Biochemist: A loop histidine stands out at this largely hydrophobic site on the target, a globin domain-containing protein from Alphaproteobacteria.

Target sequence: MSLTADQVRLVTESYALIGCSPRPYSELFYHRLLLDHPFARALFPDDLRHQAFVFEKTIAILVREVGNIAGLRPTLADLARKHVGYGVRPYQYEAVGAVLIATFSEILGSRFTPEIREAWETVYAETAGVMIAEAYPDG

Starting binder: DDDDLIEELLELFKDQFEWFEQKLKTTGNPKARWFLFPFYKIFVVAFLVVWRRRGGGGEEEEERRRRRR

The predicted pose of the binder on its target:
């Protein structure tokens, strides 16, 4: 599945609006993540400031290159195959994507239209699908 | 000053990438693996995007790969 030019625009413009929020969205993201998944507290450091900073830089980079994520597929092939050994399956739960999209929905409120939601779901699926498709070519 | 920012980002992601790899390798809890892997995927893709912009995936690199065939 590939992003349309309109979806690229929707992601880019909505991300800019999210950046206008007085609080970093990563703060709300990690709050919601650990509220929704309390067992995960033990996996992260007590101080989440560094994790939140890295997460925001990561998302900003992905948004900057959102139209080109599929083009990384050949480079990711070897990496995806190496990660099959971690026991991850294509059908595994994707908590990060769900919490991220819910975070953006809370920040933007009614401005988080169904079209913007679909565009973000497609970005996340494209990112995750690139790694999964190369690791499990038969499905 | 984009070159300095790119190198700083590569080091930041490399450190985070190694942290996630260690957690994924050492956890015996499948639920923890399933929870952490999406973070790892996102960081890996971001790292490769930054790597590609430094010129690791440019025309010179593509041509070097073809010469190795």
């Amino acid at each position: 599945m590939s992003l349309t030019a309109d979806q690229v625009r929707l992601v880019t413009e909505s991300y800019a609006l999210i950046g206008c929020s007085p609080r970093p969205y990563s703060e709300l993201f990690y709050h919601r993540l650990l509220l929704d998944h309390p067992f995960a507290r033990a996996l992260f450091p007590d101080d989440l400031r560094h994790q939140a900073f890295v997460f925001e830089k990561t998302i900003a980079i992905l948004v900057r290159e959102v139209g080109n994520i599929a083009g990384l597929r050949p480079t990711l092939a070897d990496l995806a195959r190496k990660h099959v050994g971690y026991g991850v399956r294509p059908y595994q739960y994707e908590a990060v994507g769900a919490v991220l999209i819910a975070t953006f929905s809370e920040i933007l409120g009614s401005r988080f239209t169904p079209e913007i939601r679909e565009a973000w779901e497609t970005v996340y699926a494209e990112t995750a699908g690139v790694m999964i498709a190369e690791a499990y070519p038969d499905g | 000053d984009d070159d300095d920012l790119i190198e700083e980002l590569l080091e930041l992601f490399k450190d985070q990438f190694e942290w996630f790899e260690q957690k994924l390798k050492t956890t015996g809890n499948p639920k923890a693996r399933w929870f952490l892997f999406p973070f790892y995927k996102i960081f890996v893709v971001a790292f490769l995007v930054v790597w590609r912009r430094r010129g690791g995936g440019g025309e010179e690199e593509e041509e070097r790969r073809r010469r190795r065939r």

Structural biologist: That is the target's His83, hydrogen-bonded to Tyr40 of this two-helix minibinder. All structures and outcomes here are predictions, with no measured affinities behind them.

Biochemist: What happens to the binder with phenylalanine in place of Leu12, isoleucine in place of both Leu36 and Phe43, and asparagine in place of Val50?

Structural biologist: Predicted affinity decreases sharply. The original side chains cover the target's Leu43, Phe53, Val54, Thr58 and Ile61. The variant has no reliable pose, so the cause is unresolved.

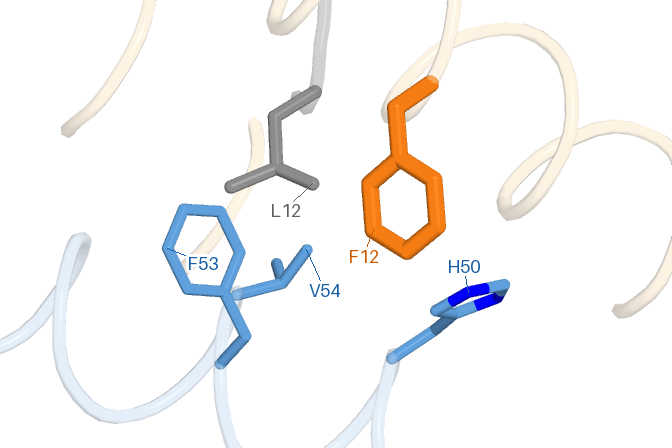
Phenylalanine in place of Leu12 near the target's Phe53 and Val54, with old side chain gray, new orange and target residues blue. The close-ups each come from a single predicted structure, whose polar contacts are dashed; the description keeps to bonds found in a majority of the models.

Biochemist: And isoleucine in place of Lys25, valine in place of Lys31, alanine in place of Pro38 and leucine in place of Ala46?

Structural biologist: A large predicted loss, with placement again uncertain. Ala46 sits against the target's Thr58 and Ile61, where leucine may be too bulky, though the other replacements could be responsible.

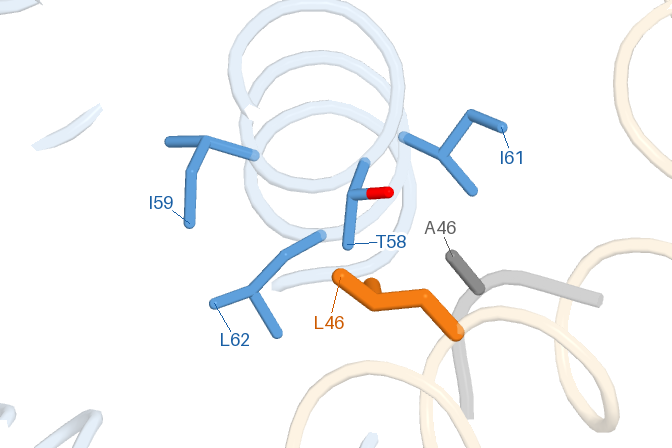
Leucine in place of Ala46, with the target's Thr58, Ile61 and Leu62.

Biochemist: What about tyrosine in place of Trp19, in the first helix?

Structural biologist: Predicted affinity increases greatly, making this the current lead. Tryptophan rests on the target's Phe44; tyrosine meets Pro45 and hydrogen-bonds to the Leu43 backbone. The binder's Phe20 takes over against Phe44, so the design seems to gain a polar anchor while keeping that ring covered.

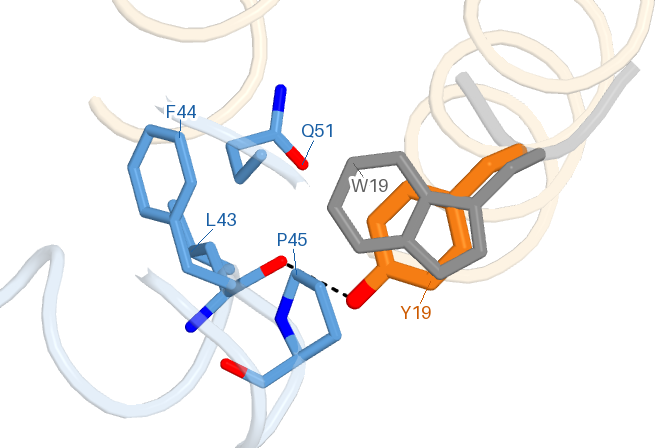
Tyrosine in place of Trp19, with the target's Leu43, Phe44 and Pro45.

Biochemist: And asparagine in place of that Tyr19?

Structural biologist: It is a far poorer predicted binder, with no dependable pose. Asparagine can hydrogen-bond, but probably lacks the reach and ring surface to engage the target's Leu43 and Pro45.

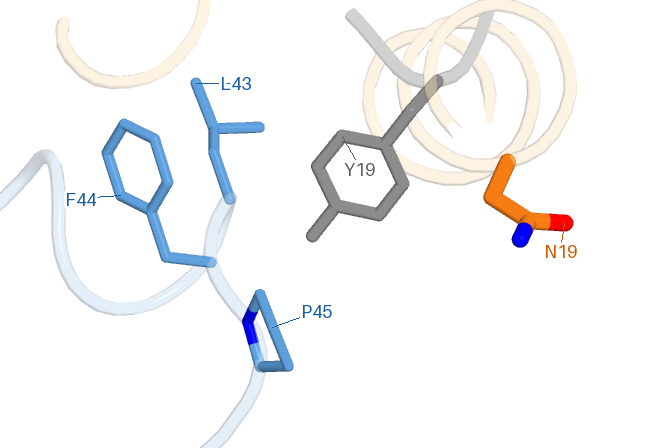
Asparagine in place of Tyr19, with the target's Leu43 and Pro45.

Biochemist: How does alanine fare in place of Leu9, Pro38 and Val49 together?

Structural biologist: That is expected to reduce affinity. Position 9 loses the target's Lys57, position 38 only grazes Val96, and position 49 keeps Glu65 but loses Ile61 and Leu72. Thinner packing is the likely cost.

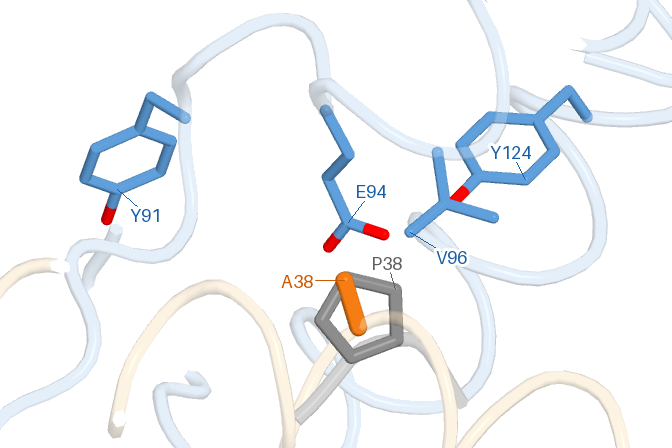
Alanine in place of Pro38, with the target's Glu94 and Val96.

Biochemist: Consider glutamate in place of Asp15, tyrosine in place of Phe43, and arginine in place of both Tyr40 and Gly56.

Structural biologist: A predicted gain, and this becomes the current lead. Glu15, longer than aspartate, forms a new hydrogen bond to the target's His50. Tyr43 keeps phenylalanine's contacts with the target's Val54, Phe55 and Thr58. Arg40 gives up the His83 bond, and Arg56 has no lasting partner. No replacement can be credited alone.

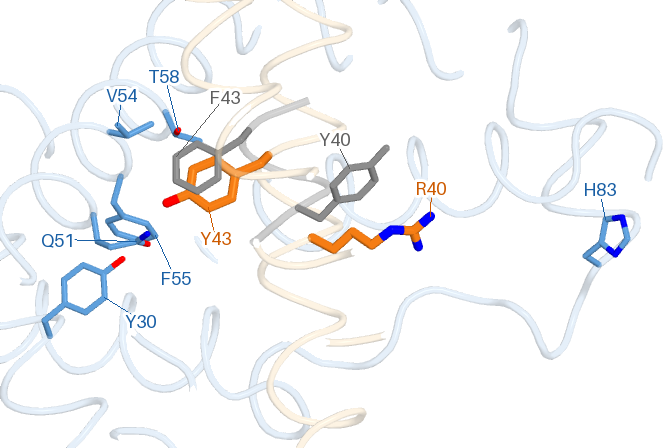
Tyrosine in place of Phe43 and arginine in place of Tyr40, with the target's Phe55, Thr58 and His83.

Biochemist: What does serine in place of Ala32 do?

Structural biologist: It is predicted to destabilize the complex severely. Both residues touch the target's Leu43, and contacts shift only modestly elsewhere, which hardly explains so large an effect. Perhaps a hydroxyl is costly against that leucine.

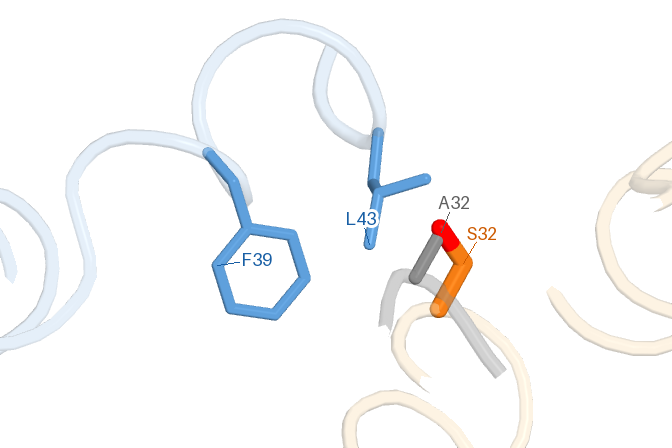
Serine in place of Ala32, with the target's Phe39 and Leu43.

Biochemist: Take alanine in place of Leu9, aspartate in place of Gln16 and methionine in place of Leu36.

Structural biologist: Predicted affinity decreases steeply, and the pose is uncertain. Gln16 hydrogen-bonds to the target's Gln51, which shorter, charged aspartate might miss. Contacts of the binder's leucines with the target's Lys57 and Leu43 are also at stake.

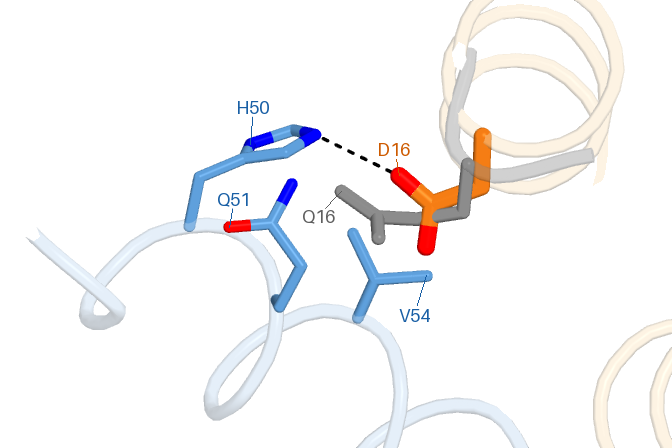
Aspartate in place of Gln16, with the target's Gln51 and Val54.

Biochemist: And glutamate in place of Leu5, methionine in place of Phe13 and leucine in place of Arg53?

Structural biologist: This better predicted binder becomes the current lead. Position 5 stays off the interface. Met13 keeps the target's Thr58 and Ile61 but releases Val54 and Lys57. Leu53 lies against the target's Glu65, sacrificing a salt bridge but removing a positive charge near Arg64. Relieved repulsion may contribute, though nothing isolates it.

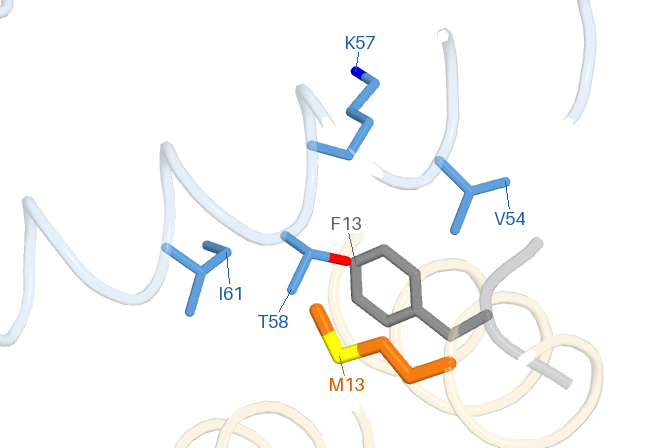
Methionine in place of Phe13, with the target's Thr58 and Ile61.

Biochemist: What about tyrosine in place of Ile6?

Structural biologist: Predicted affinity is essentially unchanged, and the current lead stays. Isoleucine has no regular partner, and tyrosine merely brushes the target's Arg64.

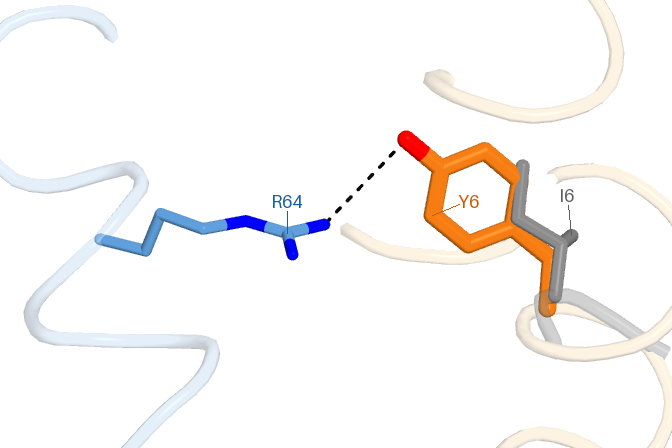
Tyrosine in place of Ile6 near the target's Arg64, with the old binder overlaid on the new pose.

Biochemist: Suppose we have methionine in place of Phe20, leucine in place of both Arg40 and Val45, and threonine in place of Lys41.

Structural biologist: A heavy predicted loss, without a trustworthy pose. In the current lead, Phe20 meets the target's Phe44, Lys41 meets Ala128, and Val45 fits against Leu76 and Thr127. Reshaping them together may spoil the fit.

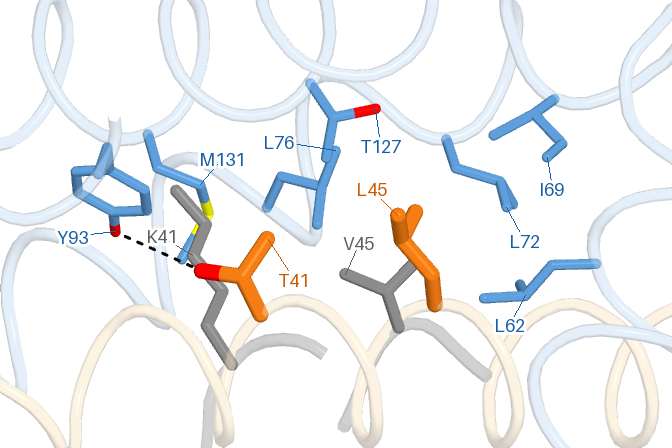
Leucine in place of Val45 and threonine in place of Lys41, with the target's Leu76, Thr127 and Met131.

Biochemist: How about arginine in place of Lys41, threonine in place of Ala46 and phenylalanine in place of Arg52?

Structural biologist: Predicted affinity decreases. Arg41 adds a salt bridge to the target's Glu94 and a hydrogen bond to Tyr124. Thr46 adds the target's Thr58 and Ile61, while Phe52 trades Gly71 for Thr75. These richer contacts don't explain the loss; burying polar groups may carry a cost.

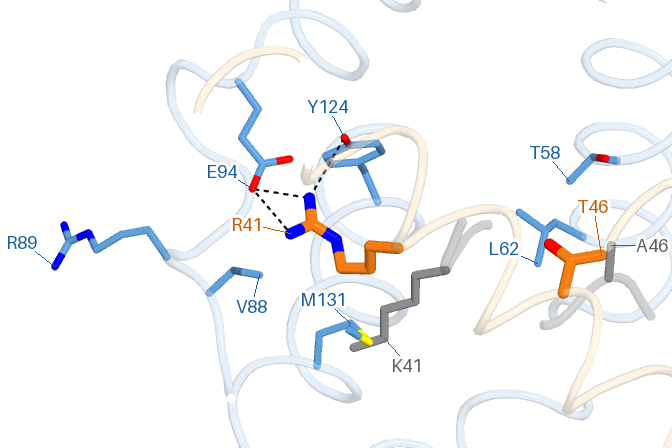
Arginine in place of Lys41 and threonine in place of Ala46, with the target's Thr58, Glu94 and Tyr124.

Biochemist: And valine in place of Leu48?

Structural biologist: Predicted affinity holds about level, so leucine stays. Both reach the target's Thr75 and Leu79, suggesting either aliphatic side chain suffices.

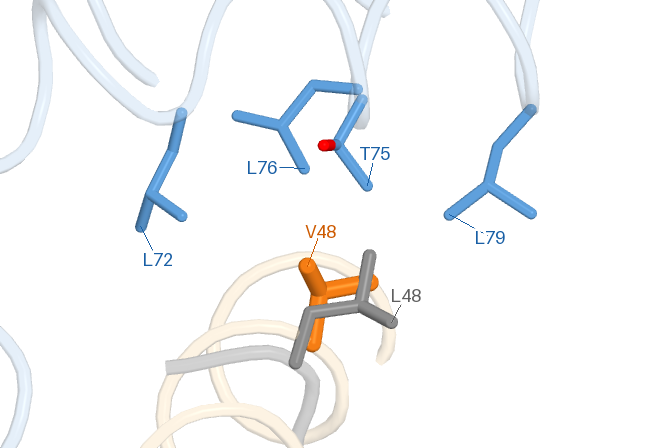
Valine in place of Leu48, with the target's Thr75 and Leu79.

Biochemist: What comes of isoleucine in place of Lys23, arginine in place of Lys31, glutamate in place of Ala32 and phenylalanine in place of Tyr43?

Structural biologist: That is expected to reduce affinity greatly. Ile23 and Glu32 both contact the target's Leu43, and Arg31 keeps Phe39. The binder's Phe43 swaps the target's Phe55 for Val54, and Gln16 loses its bond to Gln51. As with serine, polarity at position 32 is a suspect, though not isolated here.

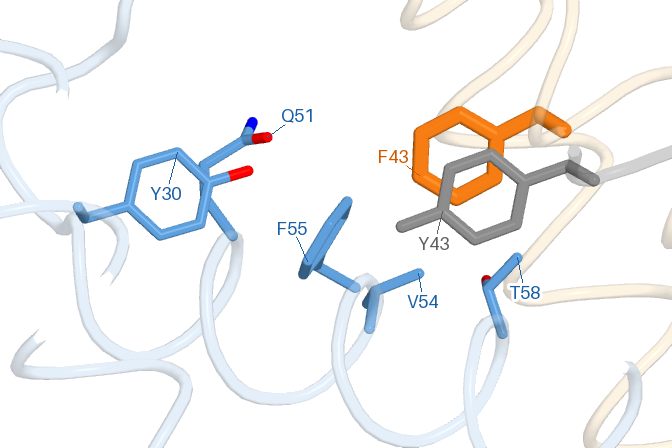
Phenylalanine in place of Tyr43, with the target's Val54, Phe55 and Thr58.

Biochemist: And histidine in place of Gln16, tryptophan in place of Phe35 and glutamate in place of Lys41?

Structural biologist: A far poorer predicted binder, which cannot be placed reliably. Phe35 nestles among the target's Leu33, His37, Phe39, Ala40 and Phe44, where tryptophan may not fit. Disturbing Gln16's bond or reversing the charge at position 41 could also matter.

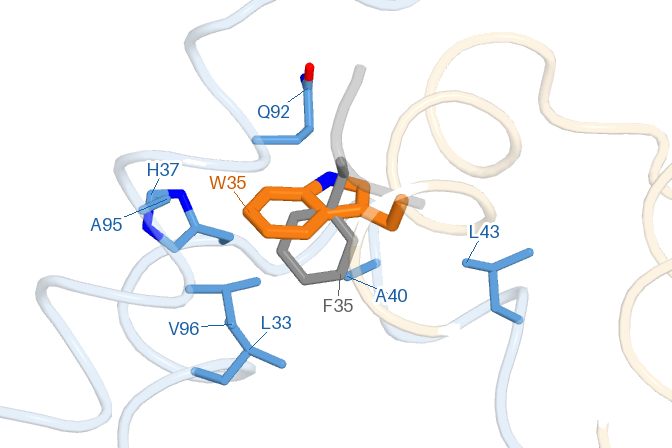
Tryptophan in place of Phe35, with the target's Leu33, His37 and Ala40.

Biochemist: What about proline in place of Glu15, tyrosine in place of Phe39 and valine in place of Arg52?

Structural biologist: The complex is predicted to be strongly destabilized, its pose unclear. Proline cannot keep the bond to the target's His50 and may distort the helix. The binder's Phe39 sits among the target's Phe29, Leu33, Phe44, Phe55 and Val96, probably poor surroundings for a hydroxyl.

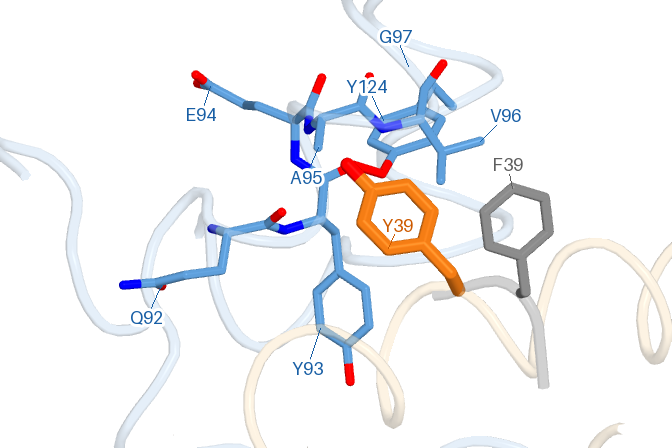
Tyrosine in place of Phe39 near the target's Tyr93 and Val96, with the variant overlaid on the earlier pose.

Biochemist: Which design is best overall?

Structural biologist: The one carrying Glu5, Met13, Glu15, Tyr19, Arg40, Tyr43, Leu53 and Arg56, a far better predicted binder than the start, with a confidently modelled interface.

Final binder: DDDDEIEELLELMKEQFEYFEQKLKTTGNPKARWFLFPFRKIYVVAFLVVWRLRGRGGEEEEERRRRRR

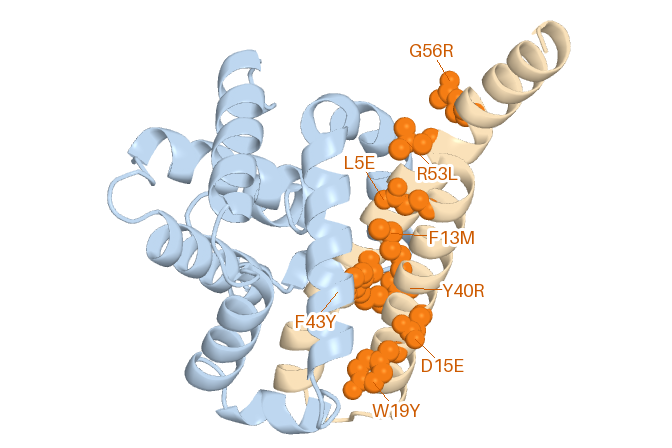
The final complex, target pale blue and binder pale orange, with side chains that differ from the start as orange spheres.

Biochemist: So what does this target want?

Structural biologist: The predictions favor a hydrophobic core of binder Phe35 and Phe39, flanked by Phe20 and Tyr43, with aliphatic packing from Leu9, Val45, Leu48 and Val49. Tyr19 supplies a ring and a backbone hydrogen bond, while Glu15 and Gln16 pair with the target's His50 and Gln51. The His83 bond appears dispensable.

The clearest things to avoid are a short polar residue at binder position 19 and polarity at 32. Evidence from combined replacements also cautions against enlarging positions 35, 39 and 46, or trimming several packing residues at once.